Design review of an antibody Fv against the MopA Mop domain

The target was the Mop domain of the molybdenum-pterin-binding protein MopA from Rhodobacter capsulatus.

Target sequence: RTSNRNTLRCTVTRVTLGAVNAEVELALTDGHSLTAVITERSATEMGLAPGVEVFALIKASFVMLAA

Starting Fv, with the heavy chain (HC) and light chain (LC) each numbered sequentially: VH: EVQLVESGGGLVQPGGSLRLSCAASGFFIRHFSMNWVRQAPGKGLEWVGEIKSERDGSTTHYAESVKGRFTISRDDSKNSLYLQMNSLKTEDTAVYYCARELNLNIGPIPASQGFDPWGQGTTVTVSS VL: DIVMTQTPLSLSVTPGQPASISCKSSQSLVVSDKHTDLNWVLQKPGQSPQRLIYEVSKLSSGVPDRFSGSGSGTDFTLKISRVEAEDVGVYYCMQGIGSITFGQGTKLEIK

Computed backbone of the complex, before any changes:
Amino acid sequence: RTSNRNTLRCTVTRVTLGAVNAEVELALTDGHSLTAVITERSATEMGLAPGVEVFALIKASFVMLAA
Amino acid sequence: EVQLVESGGGLVQPGGSLRLSCAASGFFIRHFSMNWVRQAPGKGLEWVGEIKSERDGSTTHYAESVKGRFTISRDDSKNSLYLQMNSLKTEDTAVYYCARELNLNIGPIPASQGFDPWGQGTTVTVSS
Amino acid sequence: DIVMTQTPLSLSVTPGQPASISCKSSQSLVVSDKHTDLNWVLQKPGQSPQRLIYEVSKLSSGVPDRFSGSGSGTDFTLKISRVEAEDVGVYYCMQGIGSITFGQGTKLEIK
């Protein structure tokens, strides 16, 4: 559990394993994409694969706005 | 509850054309490699072709038996996959399935995790 | 194209007994140290195909653990520890390297 201000329900659409890191593409419920980079080990230990549901946790201080 | 539903099958004469549709729900097809597979009466499964995800450039690839006659496309706004079949032959008679391919990528190399889901199929009969 | 060869093509099993299906590929299906593109598909009577096993040995969601997959390189096996009536259908191996190809299918029946 986290005290993060922003939690997004997502579905994994793509996992790309590198030597150290993994790039994980996620689909939001409306079809928009989000990309996460985590360690390869974390991706493996979490069992990330296409179709898996996850939550994206985003610190409020990392959100940027444009108009 | 991801789902694929094919439509557009029917009876057509040799040399004719037919367009199959595959409507997706529960996921967005632009994120996945989408495939057509067919099954002739009493026969096994035969891959027809694919369209790659938007991320992978939406490129298409076809089995030799249909190359030049069949065209795969998708409409992301309708979340639908299409198979345009031209110059049909009697050997194209089959149930046609659409299927979503799941991939794990090892660097630039895709590793397939098979097809899930498959649609329910639509029947194409090519006969005089 | 990679040729996928299944044996046997037909199998009749008494309920509760084990079943085994072999699949051999004309080329190695290894993609990396940890990943091999061999999948198993089941088509039950009157139904569309469904994914059963992926990456040689991983069960799809909802597949009972009496199913198992094994093998390496070019030789692969699907096993059912205790066949049940709901297991009848045609089993296909499928490779995902380059152009997709399927084995000929193995029809499983209950005696």

No experiment stands behind these structures or binding outcomes; all are predictions.

With HC H31F and HC N103H, the binder in the first trial was predicted to grip the target better. In CDR-H1, HC His31 had rested against target Thr13 and hydrogen-bonded to the backbone of target Gly31. Phenylalanine gave up that bond but lay across target Thr13, Ala27 and Ser33, a patch of small strand residues that plausibly suited a larger, nonpolar ring. HC residue 103, in CDR-H3, only grazed target Pro50 before and after. The contacts pointed to HC Phe31, although neither mutation was tested alone. Both entered the parent sequence.

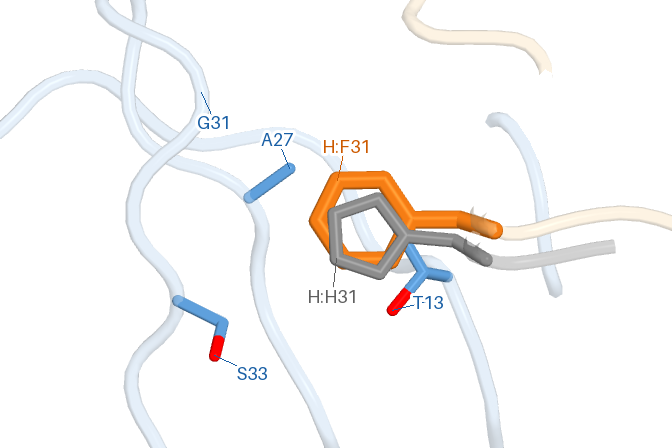
HC H31F beside target Thr13, Ala27, Gly31 and Ser33, with the old side chain in gray, the new one in orange and target residues in blue. The close-ups each come from a single predicted structure, whose polar contacts are dashed; a bond that most other predictions lack is treated as absent in the text.

Following HC F31Y and HC H103E, predicted binding to the target was reduced. HC Tyr31 kept the packing on target Thr13, Ala27 and Ser33 and restored a hydrogen bond to the backbone of target Gly31, while HC Glu103 stayed at the fringe of target Pro50. The contacts did not explain the decline. The cost of taking a hydroxyl out of water or the added negative charge may have contributed. Neither mutation was kept.

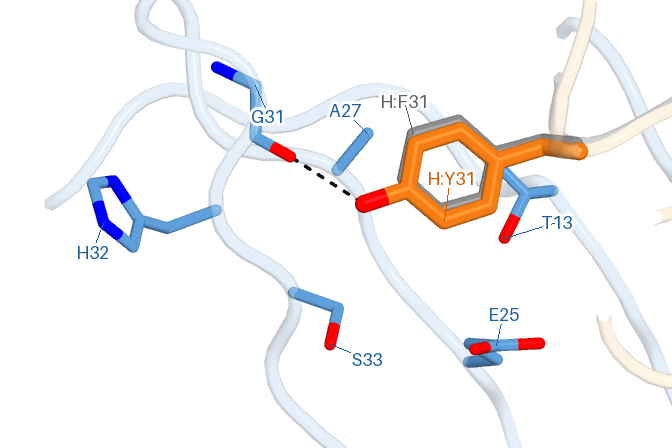
HC F31Y with target Thr13, Glu25, Ala27, Gly31, His32 and Ser33.

For LC I97L, the computed call was slightly better. This CDR-L3 position made no lasting contact with the target as either isoleucine or leucine, so the interface offered no explanation. Moving the branch of the side chain may have helped the loop settle within the Fv. LC Leu97 joined the parent sequence.

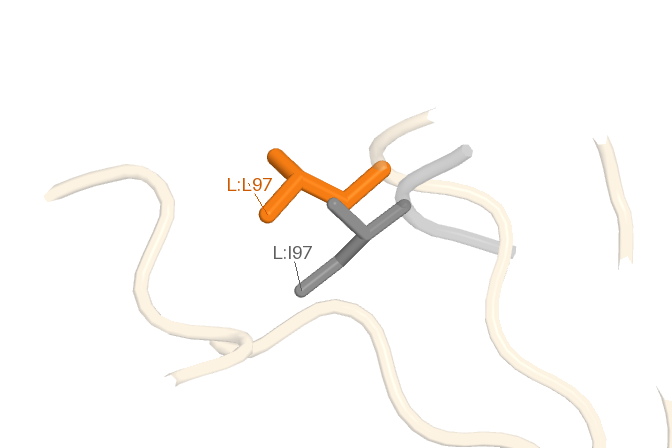
LC I97L, with no target residue near enough to be drawn.

On HC F28T, the prediction was that binding went down sharply. The ring of HC Phe28, in CDR-H1, had covered target Thr29, Asp30 and Gly31, where a loop runs into a strand. With threonine, the binder could not be placed reliably on the target, leaving no new contacts to interpret. A small polar side chain probably could not replace the broad face of the ring. The parent sequence kept HC Phe28.

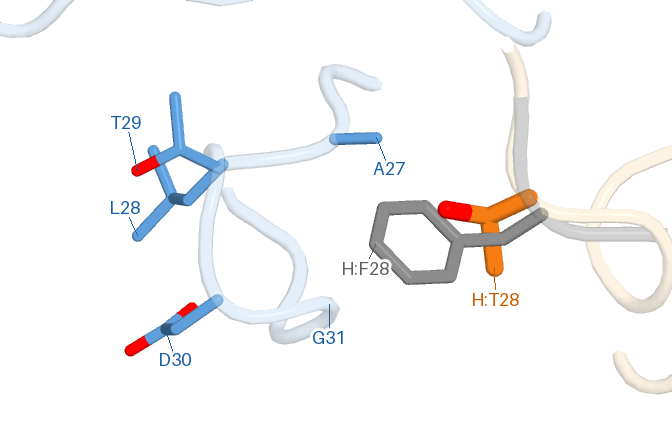
HC F28T with the target stretch from Ala27 to Gly31.

With HC F32Q, the binder was expected to hold the target less well. HC Phe32, also in CDR-H1, had packed against target Thr13, whereas glutamine hydrogen-bonded to that residue's backbone. Elsewhere, HC Ile106 settled against target Leu17, and HC Ser53 lost its hydrogen bond to target Arg14. The new contacts apparently did not repay the loss of the aromatic packing and the serine's bond, and the mutation was dropped.

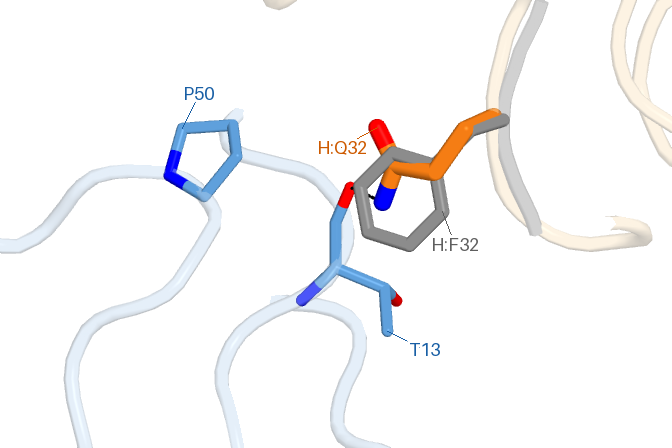
HC F32Q with target Thr13 and Pro50.

Following HC R55D, modelled binding was greatly reduced. HC Arg55, in CDR-H2, had formed salt bridges with target Glu23 and Glu25 while lying against target Arg14, despite their shared positive charge. Aspartate lost the bridges and the packing, and put a negative charge near target Glu25. This suggested that pairing with the glutamates mattered much more than relieving repulsion between the arginines. HC Arg55 stayed.

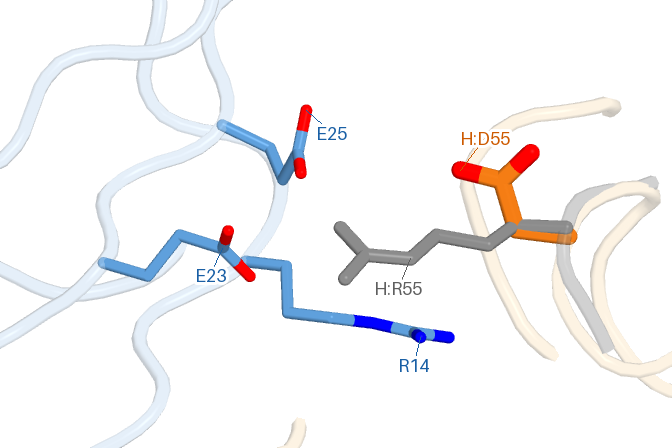
HC R55D with target Arg14, Glu23 and Glu25.

For HC F28L with HC I29L, the predicted call was far worse. HC Leu28 reached only target Gly31, giving up the phenylalanine's contacts with target Thr29 and Asp30. HC residue 29 had no persistent target contact in either form. New packing of HC Arg55 against target Glu25 and a hydrogen bond from HC Asn105 to target Arg14 did not compensate. Read alongside the threonine trial, this suggested that HC position 28 needed a broad ring as well as hydrophobicity, though HC Leu29 might also have disturbed the loop. Both mutations were discarded.

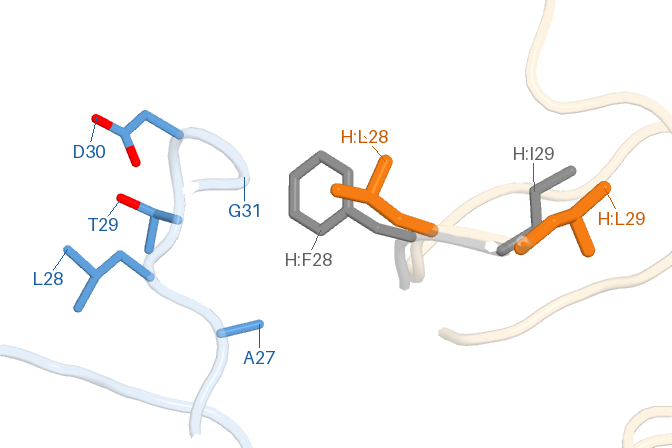
HC F28L and HC I29L with target Ala27 through Gly31.

On HC R30K with HC R55K, predicted binding went down. In CDR-H1, HC Lys30 preserved the arginine's hydrogen bond to the backbone of target Gly31. HC Lys55 still bridged to target Glu23 and Glu25, but its packing moved from target Arg14 to Glu25 while its charge remained near Arg14. HC Phe31 also gained contact with target Gly31, and HC Phe28 lost contact with target Asp30. The flat guanidinium group of HC Arg55 may have offered a fit that charge alone could not, but the paired mutations left the cause open. The parent sequence was unchanged.

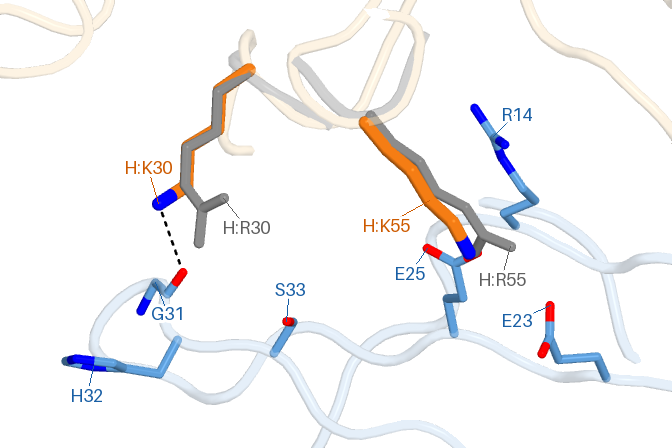
HC R55K and HC R30K with target Arg14, Glu23, Glu25 and Gly31 through Ser33.

With HC Q113N, the binder's modelled grip on the target was about the same. HC Gln113, in CDR-H3, had only brushed target Pro50, and the shorter asparagine made no consistent contact. That marginal touch seemed to be worth little. The mutation was not carried forward.

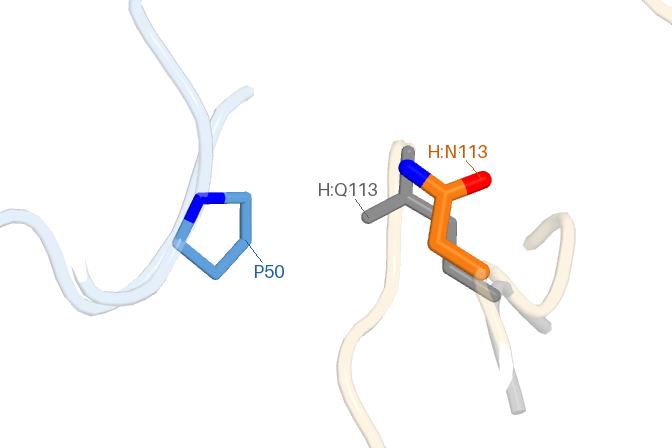
HC Q113N with target Pro50.

Following HC R30K and HC N105R, predicted binding was essentially unaltered. HC Lys30 again kept the bond to the backbone of target Gly31. HC Asn105, in CDR-H3, had made backbone-to-backbone hydrogen bonds with target Val15 and Leu17 and leaned on Thr16. Arginine retained all of this and added packing against target Arg14, at the price of bringing like charges together. HC Phe31 also picked up target Gly31. The extra packing and the repulsion may have cancelled, although an effect of the lysine could not be excluded. Neither mutation was adopted.

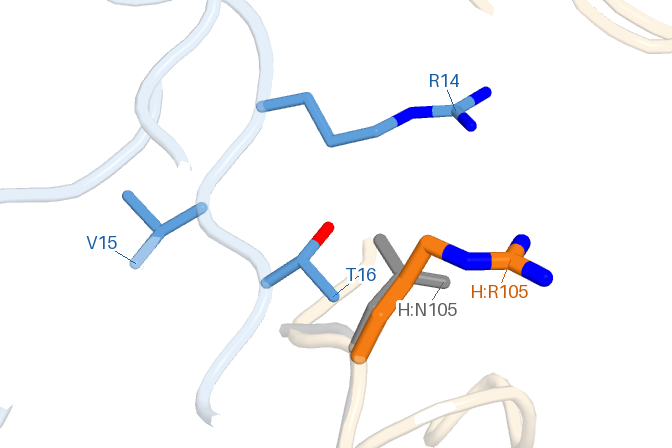
HC N105R with target Arg14, Val15 and Thr16.

For HC S53E with HC N105D, the computed call was far worse. In the parent sequence, HC Ser53 of CDR-H2 hydrogen-bonded to target Arg14, and HC Asn105 lay along target Val15 to Leu17. The variant gave no dependable binding geometry, so its contacts could not be compared. Acids might seem natural partners for target Arg14, but it already paired with HC Asp56, and target Glu23 and Glu25 were nearby. Excess negative charge or crowding at the serine's position were possible causes. Both mutations were rejected.

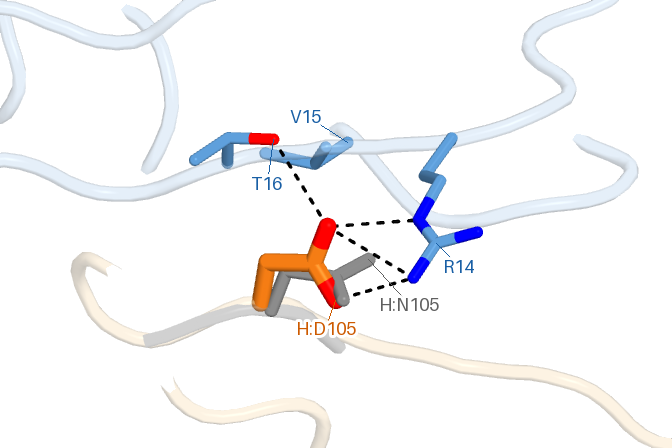
HC N105D with target Arg14, Val15 and Thr16.

On HC I106M, the prediction was that binding fell. Both side chains at this CDR-H3 position merely skimmed target Leu17, and HC Asn105 even gained a hydrogen bond to target Thr16, so the contacts did not account for the loss. The branched isoleucine may have steadied the loop better than flexible methionine. HC Ile106 was retained.

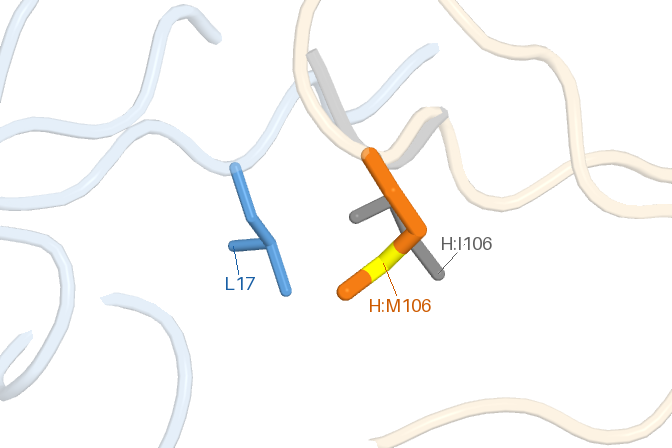
HC I106M with target Leu17.

With HC N105F, the binder was predicted to grip the target far better. Phenylalanine preserved the backbone hydrogen bonds to target Val15 and Leu17 and the packing on Thr16, and it also lay against target Arg14. An aromatic ring can cover an arginine's aliphatic stem and interact favorably with its charged end. Arginine at this position had reached the same residues with no net gain in its paired trial, so the advantage plausibly came from added packing without repulsion. This mutation was tested alone, and it entered the parent sequence.

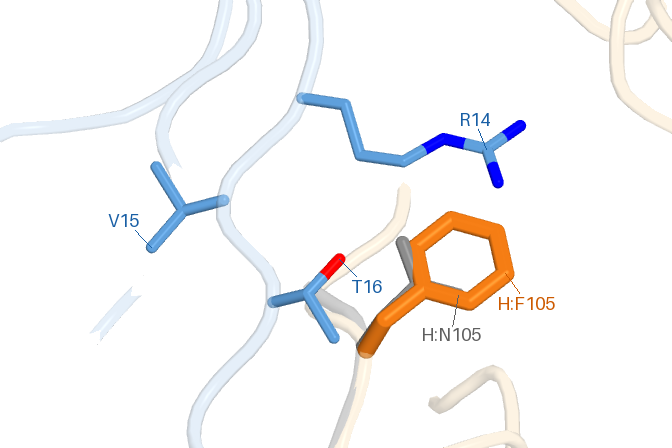
HC N105F with target Arg14, Val15 and Thr16.

Following HC A111L, computed binding was slightly enhanced. Neither alanine nor leucine at this CDR-H3 position stayed in contact with the target. Any benefit was presumably indirect, perhaps through firmer packing of the loop. HC Leu111 was carried forward.

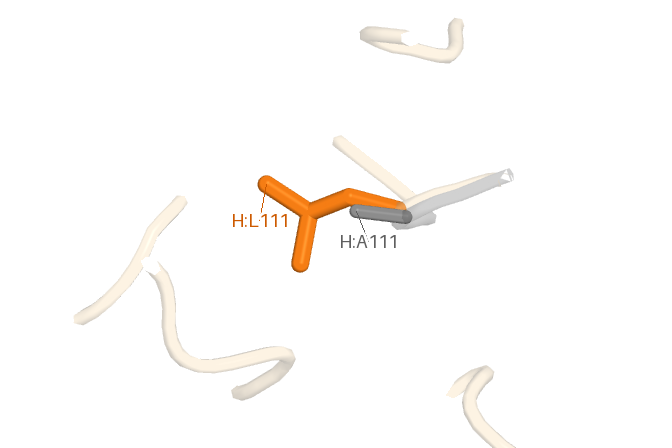
HC A111L, with no target residue near enough to be drawn.

For HC Q113F, the predicted call was no real difference. Phenylalanine packed against target Pro50, which glutamine had scarcely reached. Since neither shortening nor enlarging this side chain had moved the outcome, the position appeared to contribute little. The parent sequence kept HC Gln113.

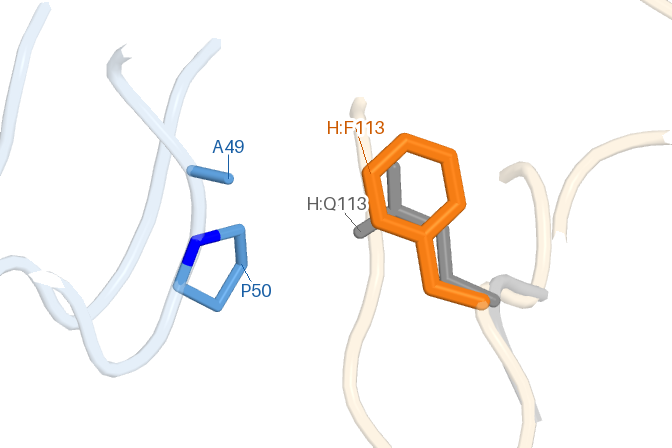
HC Q113F with target Ala49 and Pro50.

The best design overall carried HC H31F, N103H, N105F and A111L, together with LC I97L. It was predicted to bind far better than the starting Fv, and its interface was modelled with confidence.

Final Fv: VH: EVQLVESGGGLVQPGGSLRLSCAASGFFIRFFSMNWVRQAPGKGLEWVGEIKSERDGSTTHYAESVKGRFTISRDDSKNSLYLQMNSLKTEDTAVYYCARELHLFIGPIPLSQGFDPWGQGTTVTVSS VL: DIVMTQTPLSLSVTPGQPASISCKSSQSLVVSDKHTDLNWVLQKPGQSPQRLIYEVSKLSSGVPDRFSGSGSGTDFTLKISRVEAEDVGVYYCMQGLGSITFGQGTKLEIK

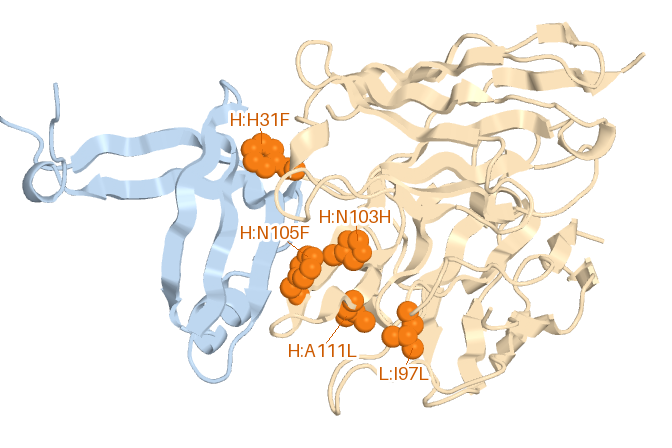
The final complex, with the target in pale blue, the binder in pale orange and side chains that differ from the start as orange spheres.

Overall, the predictions favored aromatic side chains laid over the target's strands and the adjoining loop, with the HC carrying the interface. The clearest gain came from HC Phe105 on target Arg14 and Thr16. HC Phe28 was preferred over target Thr29 to Gly31, as was HC Phe32 on target Thr13. HC Phe31, which finally covered target Thr13, Glu25, Ala27 and Ser33, was supported only by paired mutations. HC position 55 called for a positive side chain facing target Glu23 and Glu25, with arginine the best supported.

Other contacts persisted without being tested separately. The backbone of HC Phe105 bonded to target Val15 and Leu17, and that of HC Gly107 to target Leu17. HC Leu104 covered the same valine and leucine, while HC Leu102 rested on target Pro50. HC Ser53 and Asp56 engaged target Arg14, and HC Arg30 bonded to the backbone of target Gly31.

The predictions argued against shrinking HC Phe28, making HC position 32 polar, reversing the charge at HC position 55, placing acids at HC positions 53 and 105 together, or putting methionine at HC position 106. An added hydrogen bond was no guarantee of improvement. What they favored was broad, uncharged packing that left the backbone pairing and salt bridges intact.